Target, a phage protein from Ligilactobacillus: MDWEKFFKDVMNWMNAANIMLKNYPIDSAEYWKWVIDTTGRIEKRYDGHPLVVGIMVAIIRYQDEIAQDMIAKKESENAGVGV

Starting binder, a nanobody numbered sequentially along its chain: QVQLQESGGGLVQAGGSLRLSCAASGSDFTIIRMGWYRQAPGKLRELVAAIDFLGGLKYADSVKGRFTISRDNAKNTVYLQMNSLKAEDTAVYYCNARILQGDSLDRYWGQGTQVTVSS

Predicted structure:
Amino acid sequence: MDWEKFFKDVMNWMNAANIMLKNYPIDSAEYWKWVIDTTGRIEKRYDGHPLVVGIMVAIIRYQDEIAQDMIAKKESENAGVGV
Amino acid sequence: QVQLQESGGGLVQAGGSLRLSCAASGSDFTIIRMGWYRQAPGKLRELVAAIDFLGGLKYADSVKGRFTISRDNAKNTVYLQMNSLKAEDTAVYYCNARILQGDSLDRYWGQGTQVTVSS
Repeated sequence: MDWEKFFKDVMNWMNAANIMLKNYPIDSAEYWKWVIDTTGRIEKRYDGHPLVVGIMVAIIRYQDEIAQDMIAKKESENAGVGV
Repeated sequence: QVQLQESGGGLVQAGGSLRLSCAASGSDFTIIRMGWYRQAPGKLRELVAAIDFLGGLKYADSVKGRFTISRDNAKNTVYLQMNSLKAEDTAVYYCNARILQGDSLDRYWGQGTQVTVSS
């Protein structure tokens, strides 16, 4: 297992995510299509290594929690008009 | 487009077991995360268990060691095995999923299934 290569892949992924988020909201379909594709490629590159998968799960959960909070905030703002 | 179908609730004695199922149906969708929330009378809805598209698991502290979530990807179905049930587990259980379909990413909720644990 080449851990230096893996953590470079994680760093590169995080930097690419910052670029994607400049163009697409974190709760958008466009962002999550990219997330699914790119994290799936990392998982396959390392043959589903349990620690690699565990790290990618943590990153995805963090991103998903932010997206869920954004969706909940939008729903609360819309409910204020009674429609 | 996507529909969630829940099953498996009911009445059970304390210490008993139940298994809940939730199947997602529709065309050309990807499940990002799927799981179960529950709501008891007078309480806020709370997460019970969830599984994501990489197989990552999350459980509420109150159910760890007693409940197990699992997934059948071929059937787009998640299962919640509930063992060692307690009166405190009595609630309406809701299936929930975040689903990507075409250019839409939405949250879906089941209708809820009652779980009642008697002494």

The site is mostly helical. The binder's CDR1 and CDR2 loops meet a hydrophobic patch formed by target Trp32, Ile36, Met56, Val57 and Ile60, along with the charged Arg61 and Asp64. CDR3 reaches target residues including Ala29, Lys33, Gln68 and Glu75. All structures and outcomes here come from computational prediction, not measurement. Mutations are always in the binder, and each variant is built on and compared with the current lead, initially the starting nanobody.

Q: True or false: p.Arg33His with p.Leu100Tyr weakens predicted binding.

A: True, it becomes far weaker. Binder Arg33 forms a salt bridge with target Asp64, while binder Leu100 rests against target Ala29 and Lys33. The variant cannot be placed reliably on the target, so its contacts are unknown and neither mutation can be singled out.

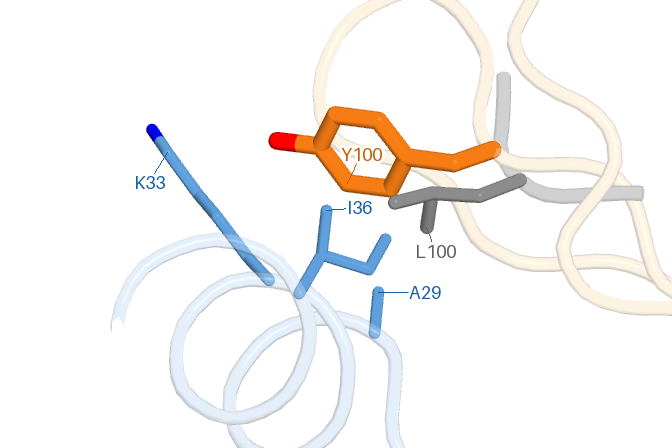
p.Leu100Tyr beside target Ala29, Lys33 and Ile36, with the old side chain gray, the new one orange and target residues blue. These views use one predicted model apiece and draw its polar contacts as dashes; the description keeps to bonds found in a majority of the models.

Q: Is the variant with p.Ile32Leu and p.Phe53Tyr predicted to bind more tightly than the current lead?

A: Yes, more tightly, and both mutations carry forward. Binder Leu32 keeps the contacts with target Trp32 and Ile36. Binder Tyr53 still lies against target Ile36 and Ile60, and its hydroxyl adds a hydrogen bond to Thr39. Binder Asp52 and Arg107 also gain contacts with target Ile60 and Ile71, respectively. Either mutation could be responsible.

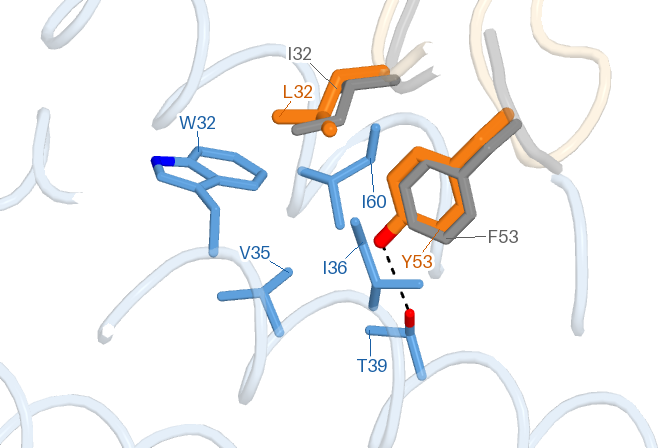
p.Phe53Tyr and p.Ile32Leu among target Trp32, Ile36, Thr39 and Ile60.

Q: Classify p.Leu32Ile with p.Asp52Thr as affinity-enhancing, affinity-reducing or neutral in the prediction.

A: Affinity-enhancing, and this variant becomes the current lead. The restored binder Ile32 touches the same target residues, while position 52 shifts from target Ile60 to Asp64. Binder Arg33 now also packs against that aspartate, and binder Arg98 trades its bridge to it for contacts with target Ile71 and the Asp27 backbone. Removing a negative charge near target Asp64 plausibly helps.

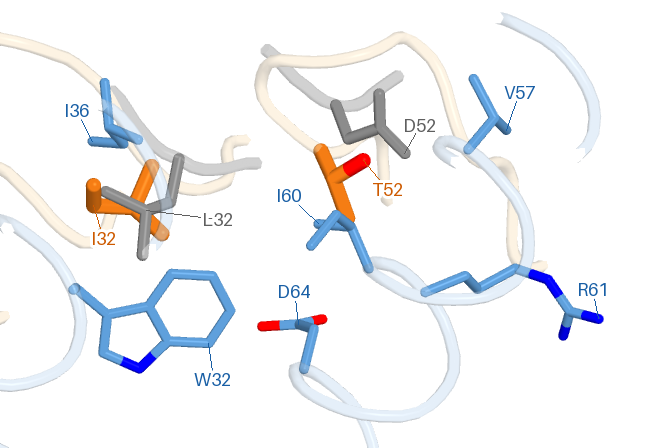
p.Leu32Ile and p.Asp52Thr with target Trp32, Ile36, Ile60 and Asp64.

Q: Identify the impact of p.Tyr53Trp with p.Gly102Asp on modelled binding strength.

A: It decreases sharply. Binder Trp53 still hydrogen-bonds to target Thr39 but lacks the tyrosine's contacts with Trp32 and Val35, and binder Leu54 loses target Met56 and Val57. The larger ring may disturb CDR2. However, CDR3 changes too: Gly102 grazes target Lys33, whereas Asp102 finds no lasting partner.

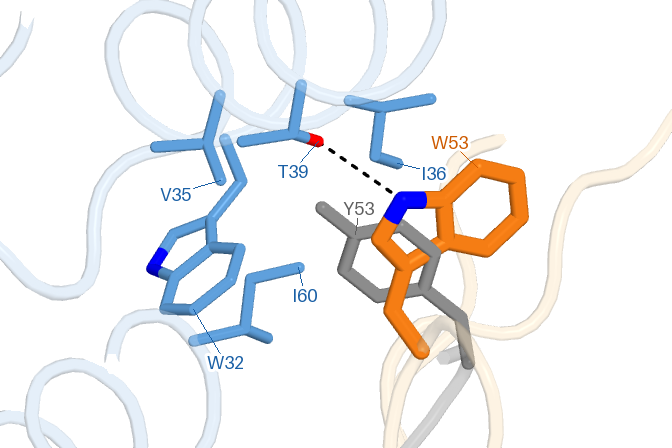
p.Tyr53Trp among target Trp32, Val35, Ile36, Thr39 and Ile60.

Q: Is p.Arg33Lys with p.Leu100Asp a predicted upgrade for binding?

A: No, it is a large downgrade, with no dependable bound structure. Lysine keeps the charge of binder Arg33 but may not match its fit against target Asp64 and Gln68. Aspartate removes the nonpolar surface that binder Leu100 offers target Ala29 and Lys33.

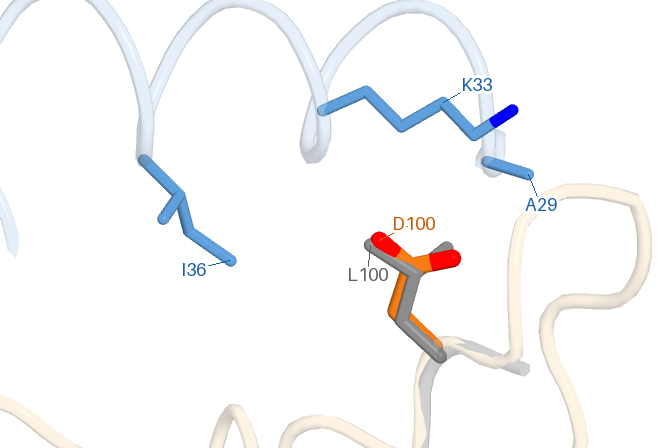
p.Leu100Asp laid onto the earlier design's pose, near target Ala29, Lys33 and Ile36.

Q: True or false: p.Arg33Ser makes the nanobody a weaker binder in the model.

A: True, it becomes weaker. Serine hydrogen-bonds to target Asp64 and Gln68 but gives up arginine's salt bridge and packing. Binder Arg98 leaves the target Asp27 backbone and bridges to Asp64 instead, apparently without fully compensating. This single mutation suggests that a long, positive side chain suits binder position 33.

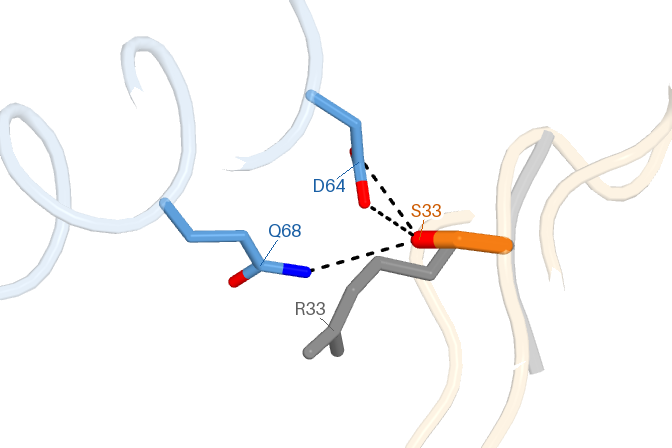
p.Arg33Ser beside target Asp64 and Gln68.

Q: Is the variant with p.Tyr53Lys and p.Leu105Val expected to bind more tightly than the current lead?

A: No, much less tightly, and its placement is uncertain. Lysine puts a charge where binder Tyr53 covers a largely hydrophobic surface. Valine shortens the CDR3 side chain that reaches target Ala29 and Trp32. Either could undermine the packing.

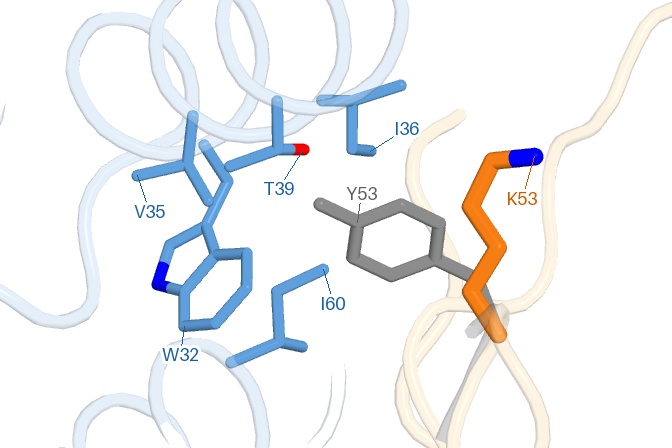
p.Tyr53Lys with target Trp32, Val35, Ile36, Thr39 and Ile60.

Q: Classify the computed effect of p.Leu54Arg with p.Gly56Ala as affinity-enhancing, affinity-reducing or neutral.

A: Strongly affinity-reducing. Binder Arg54 gains a salt bridge with target Glu43 and keeps Val57 and Ile60, but loses Met56. Binder Ala56 presses on target Arg61, which glycine only brushes, and binder Tyr53 loses its hydrogen bond to target Thr39. The new contacts seem not to repay the altered fit of CDR2.

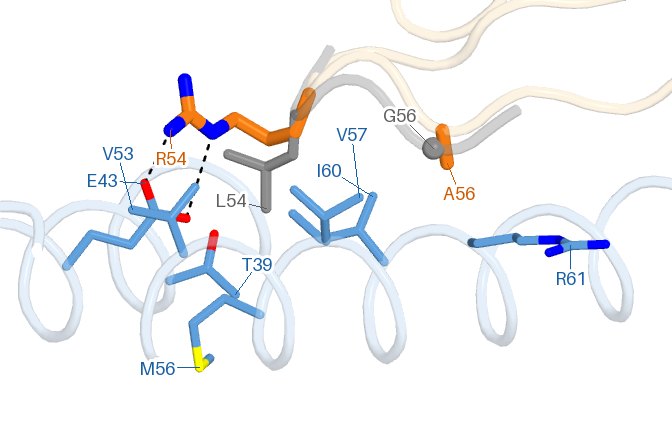
p.Leu54Arg and p.Gly56Ala near target Glu43, Met56, Val57, Ile60 and Arg61.

Q: Identify the impact of p.Arg33Gln with p.Leu54Phe on predicted binding strength.

A: It falls steeply, and no reliable complex emerges. Neutral glutamine cannot reproduce the salt bridge to target Asp64, and phenylalanine may be too bulky for leucine's place against target Met56, Val57 and Ile60. Their separate costs are unknown.

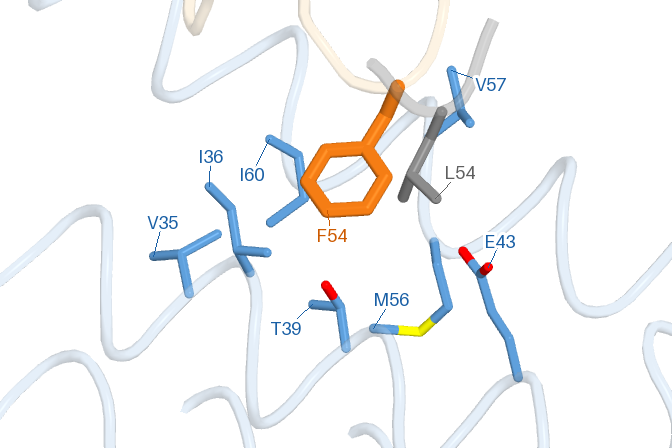
p.Leu54Phe with nearby target residues, including Met56, Val57 and Ile60.

Q: Is p.Gly55Ile with p.Arg107Tyr an upgrade for modelled binding?

A: No, it is a major downgrade, leaving the binding geometry unresolved. Tyrosine removes the charge that pairs binder Arg107 with target Glu75. Isoleucine adds a branched side chain where binder Gly55 skims target Val57, possibly crowding the interface or straining CDR2.

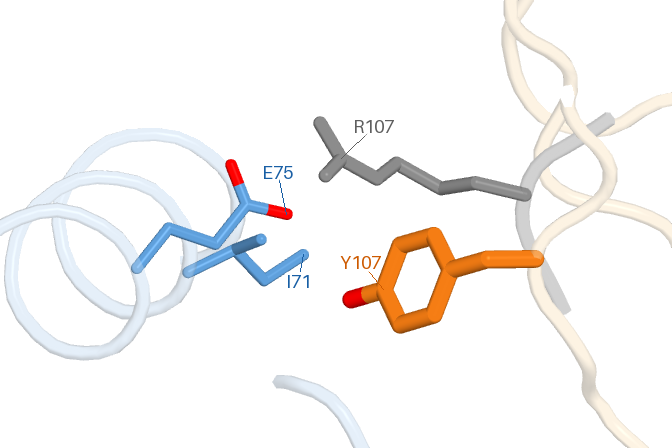
p.Arg107Tyr beside target Ile71 and Glu75.

Q: True or false: p.Lys58Thr weakens predicted binding.

A: False, it becomes stronger, and the mutation joins the current lead. Binder Lys58 makes only glancing contact with target Glu65, whereas threonine hydrogen-bonds to target Arg61. Binder Arg33 also gains a hydrogen bond to target Gln68. A small, neutral, polar side chain probably suits the neighborhood of target Arg61 better than another positive charge.

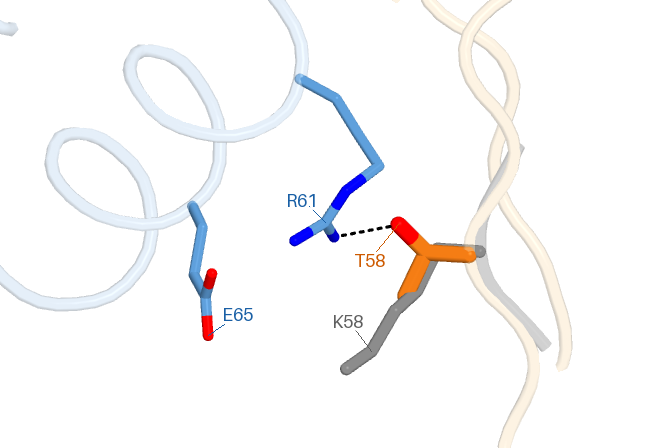
p.Lys58Thr beside target Arg61 and Glu65.

Q: Is the p.Gly102Ala variant predicted to bind more tightly than the current lead?

A: No, far less tightly. Alanine turns a marginal CDR3 contact with target Lys33 into a backbone hydrogen bond. Yet binder Tyr53 loses target Trp32 and Val35, and binder Arg33 loses its hydrogen bond to target Gln68. Glycine may permit a loop shape that seats the whole binder better, though the local contacts do not explain so large a drop.

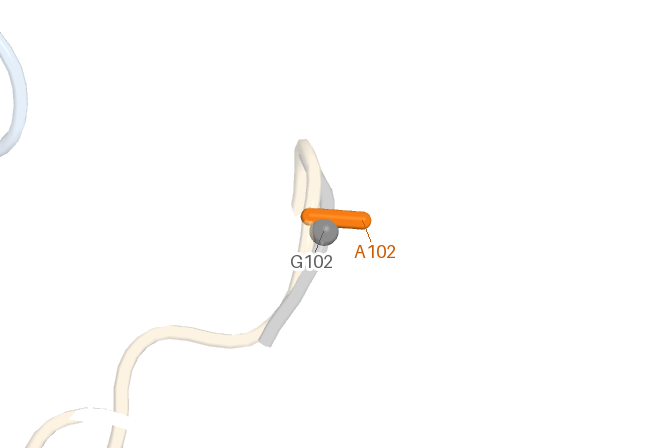
p.Gly102Ala, with no target residue close enough to be drawn.

Q: Classify p.Leu100Ile with p.Arg107Lys as affinity-enhancing, affinity-reducing or neutral in the model.

A: Strongly affinity-reducing. Binder Ile100 keeps target Lys33 but exchanges Ala29 for Trp32. Binder Lys107 retains the bridge to target Glu75 but loses Ile71. Although CDR3 gains contacts elsewhere, CDR1 loses its packing against target Ile36 and its hydrogen bond to Gln68. Both mutations conserve chemistry, so shape appears to matter at one or both positions.

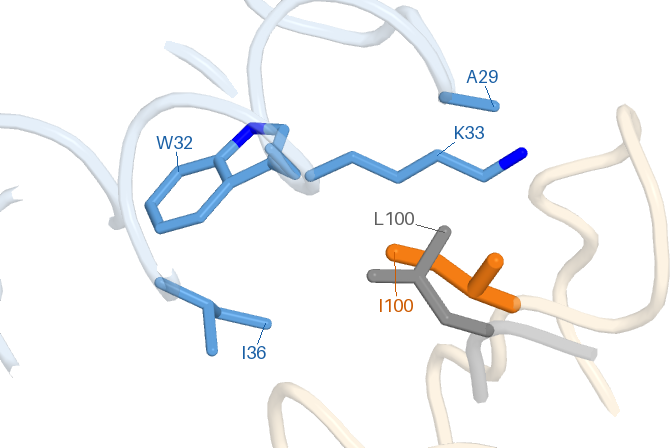
p.Leu100Ile among target Ala29, Trp32, Lys33 and Ile36.

Q: Identify the impact of p.Thr58Trp with p.Arg98Asn on computed binding strength.

A: It decreases greatly. Binder Trp58 lacks threonine's hydrogen bond to target Arg61, although the backbone of binder Leu57 gains one. Binder Arg98 spans target Asp27 and Ile71, while the shorter asparagine only brushes target Gln68 and Ile71. Both positions lose firm contacts, and either may account for the drop.

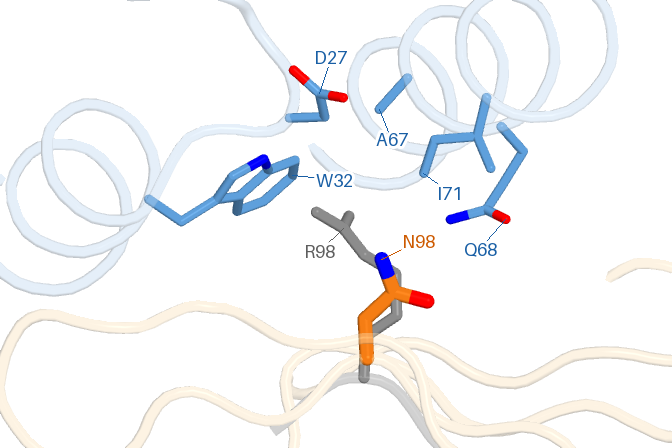
p.Arg98Asn with target Asp27, Trp32, Ala67, Gln68 and Ile71.

Q: Is p.Thr52Asp a predicted binding upgrade over the current lead?

A: No, it is a large downgrade. The side chain moves from target Asp64 back to Ile60. Binder Arg33 loses its packing against target Asp64 and its contacts with Gln68, while binder Arg98 engages both. This reversal isolates the value of binder Thr52 and supports the inference that a carboxylate is unwelcome near target Asp64.

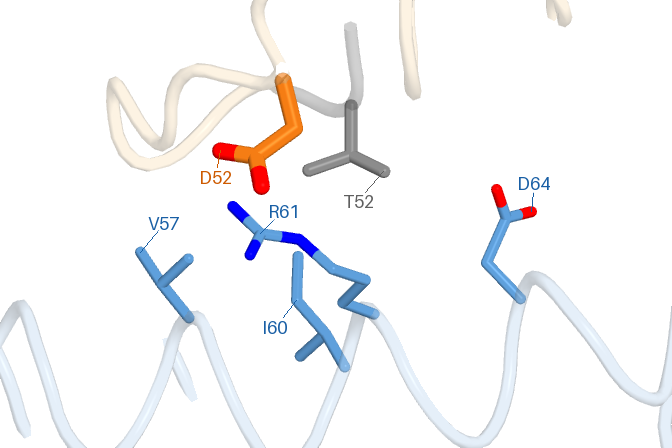
p.Thr52Asp near target Val57, Ile60, Arg61 and Asp64.

Q: True or false: p.Tyr53Phe with p.Leu57Glu weakens modelled binding.

A: False; it barely shifts, and the current lead stays. Phenylalanine keeps the ring's hydrophobic contacts without the hydrogen bond to target Thr39. Binder Glu57, like leucine, hardly reaches target Arg61. Binder Thr58 loses its hydrogen bond, while the backbone of binder Gly102 gains one to target Lys33. Unless the mutations offset each other, the ring seems to matter more than its hydroxyl.

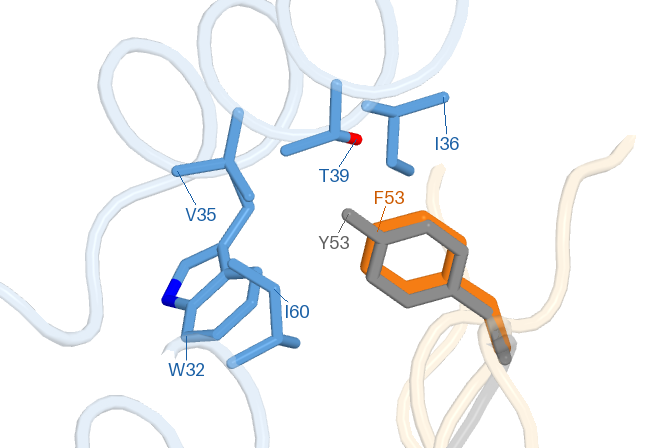
p.Tyr53Phe among target Trp32, Val35, Ile36, Thr39 and Ile60.

Q: Is the variant with p.Thr30Ile and p.Gly56Asp expected to bind more tightly than the current lead?

A: No, much less tightly, and it has no trustworthy bound arrangement. Binder Thr30 lightly touches target Ile36, as binder Gly56 does target Val57 and Arg61. Such slight contacts do not explain the result, though losing glycine's flexibility could distort CDR2.

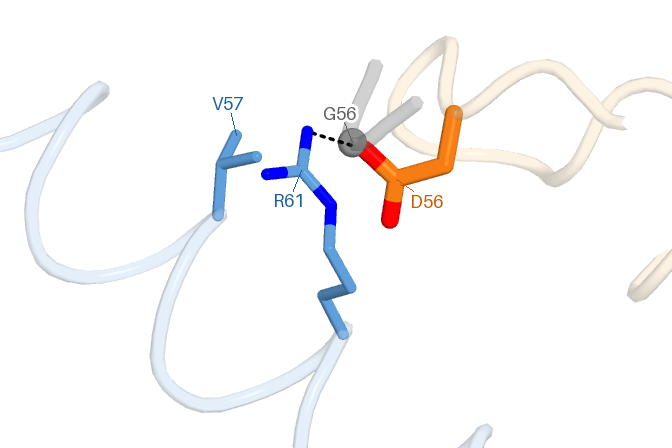
p.Gly56Asp beside target Val57 and Arg61.

Q: Classify the predicted effect of p.Gly55Asn with p.Ser104Lys as affinity-enhancing, affinity-reducing or neutral.

A: Strongly affinity-reducing. Binder Asn55 loses glycine's faint contact with target Val57, while binder Lys104, like serine, only grazes target Ala29. Binder Arg98 regains its bridge to target Asp64, but binder Tyr53 and Leu54 together lose target Trp32, Val35 and Met56. A reshaped CDR2 is plausible, although the lysine may contribute.

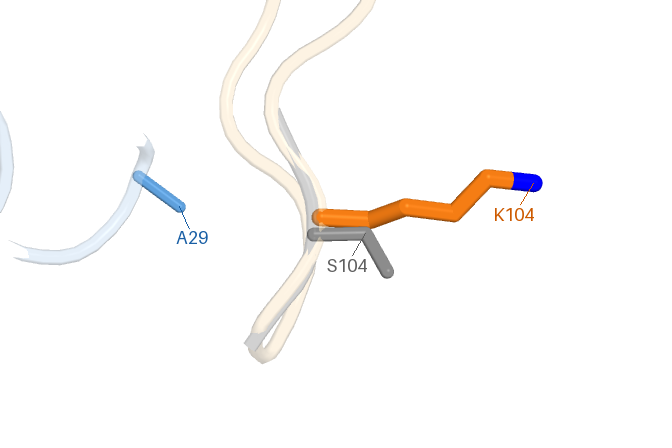
p.Ser104Lys beside target Ala29.

The best design overall carries p.Asp52Thr, p.Phe53Tyr and p.Lys58Thr, all in CDR2. Its interface is modelled with confidence, and it is predicted to bind far better than the starting nanobody.

Final sequence: QVQLQESGGGLVQAGGSLRLSCAASGSDFTIIRMGWYRQAPGKLRELVAAITYLGGLTYADSVKGRFTISRDNAKNTVYLQMNSLKAEDTAVYYCNARILQGDSLDRYWGQGTQVTVSS

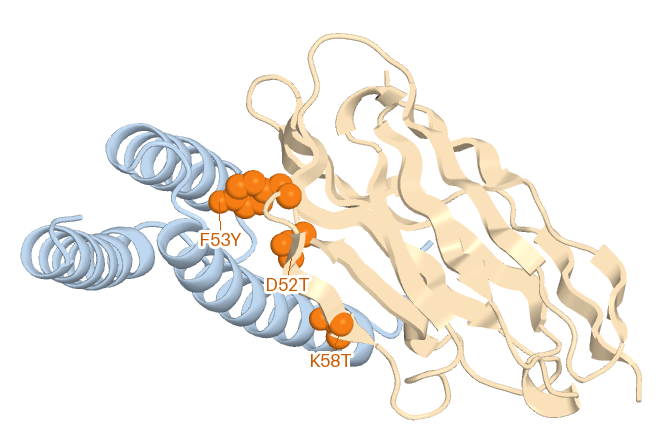
The final complex, with the target pale blue, the binder pale orange and side chains that differ from the start as orange spheres.

Against this target, the predictions favor a closely fitted hydrophobic center. Binder Ile32, Tyr53 and Leu54 cover target Trp32, Val35, Ile36, Met56, Val57 and Ile60, and phenylalanine appears acceptable at position 53. Binder Leu100 and Leu105 extend the packing around target Ala29.

Around that center, they favor binder Arg33 and a neutral Thr52 facing target Asp64, with a small, polar Thr58 facing target Arg61. In CDR3, Arg98 and Arg107 supply long side chains that reach target Asp27, Ile71 and Glu75. Binder Asp103 pairs with target Lys33, though no variant tests it.

The predictions disfavor aspartate at binder position 52, serine at 33 and even alanine at 102. Paired mutations also suggest, less certainly, avoiding charge or extra bulk at 53 and 54, keeping glycine at 55 and 56, and preserving the CDR3 leucines and arginines. A new salt bridge or hydrogen bond is not enough to improve predicted binding when the central packing is lost along the way.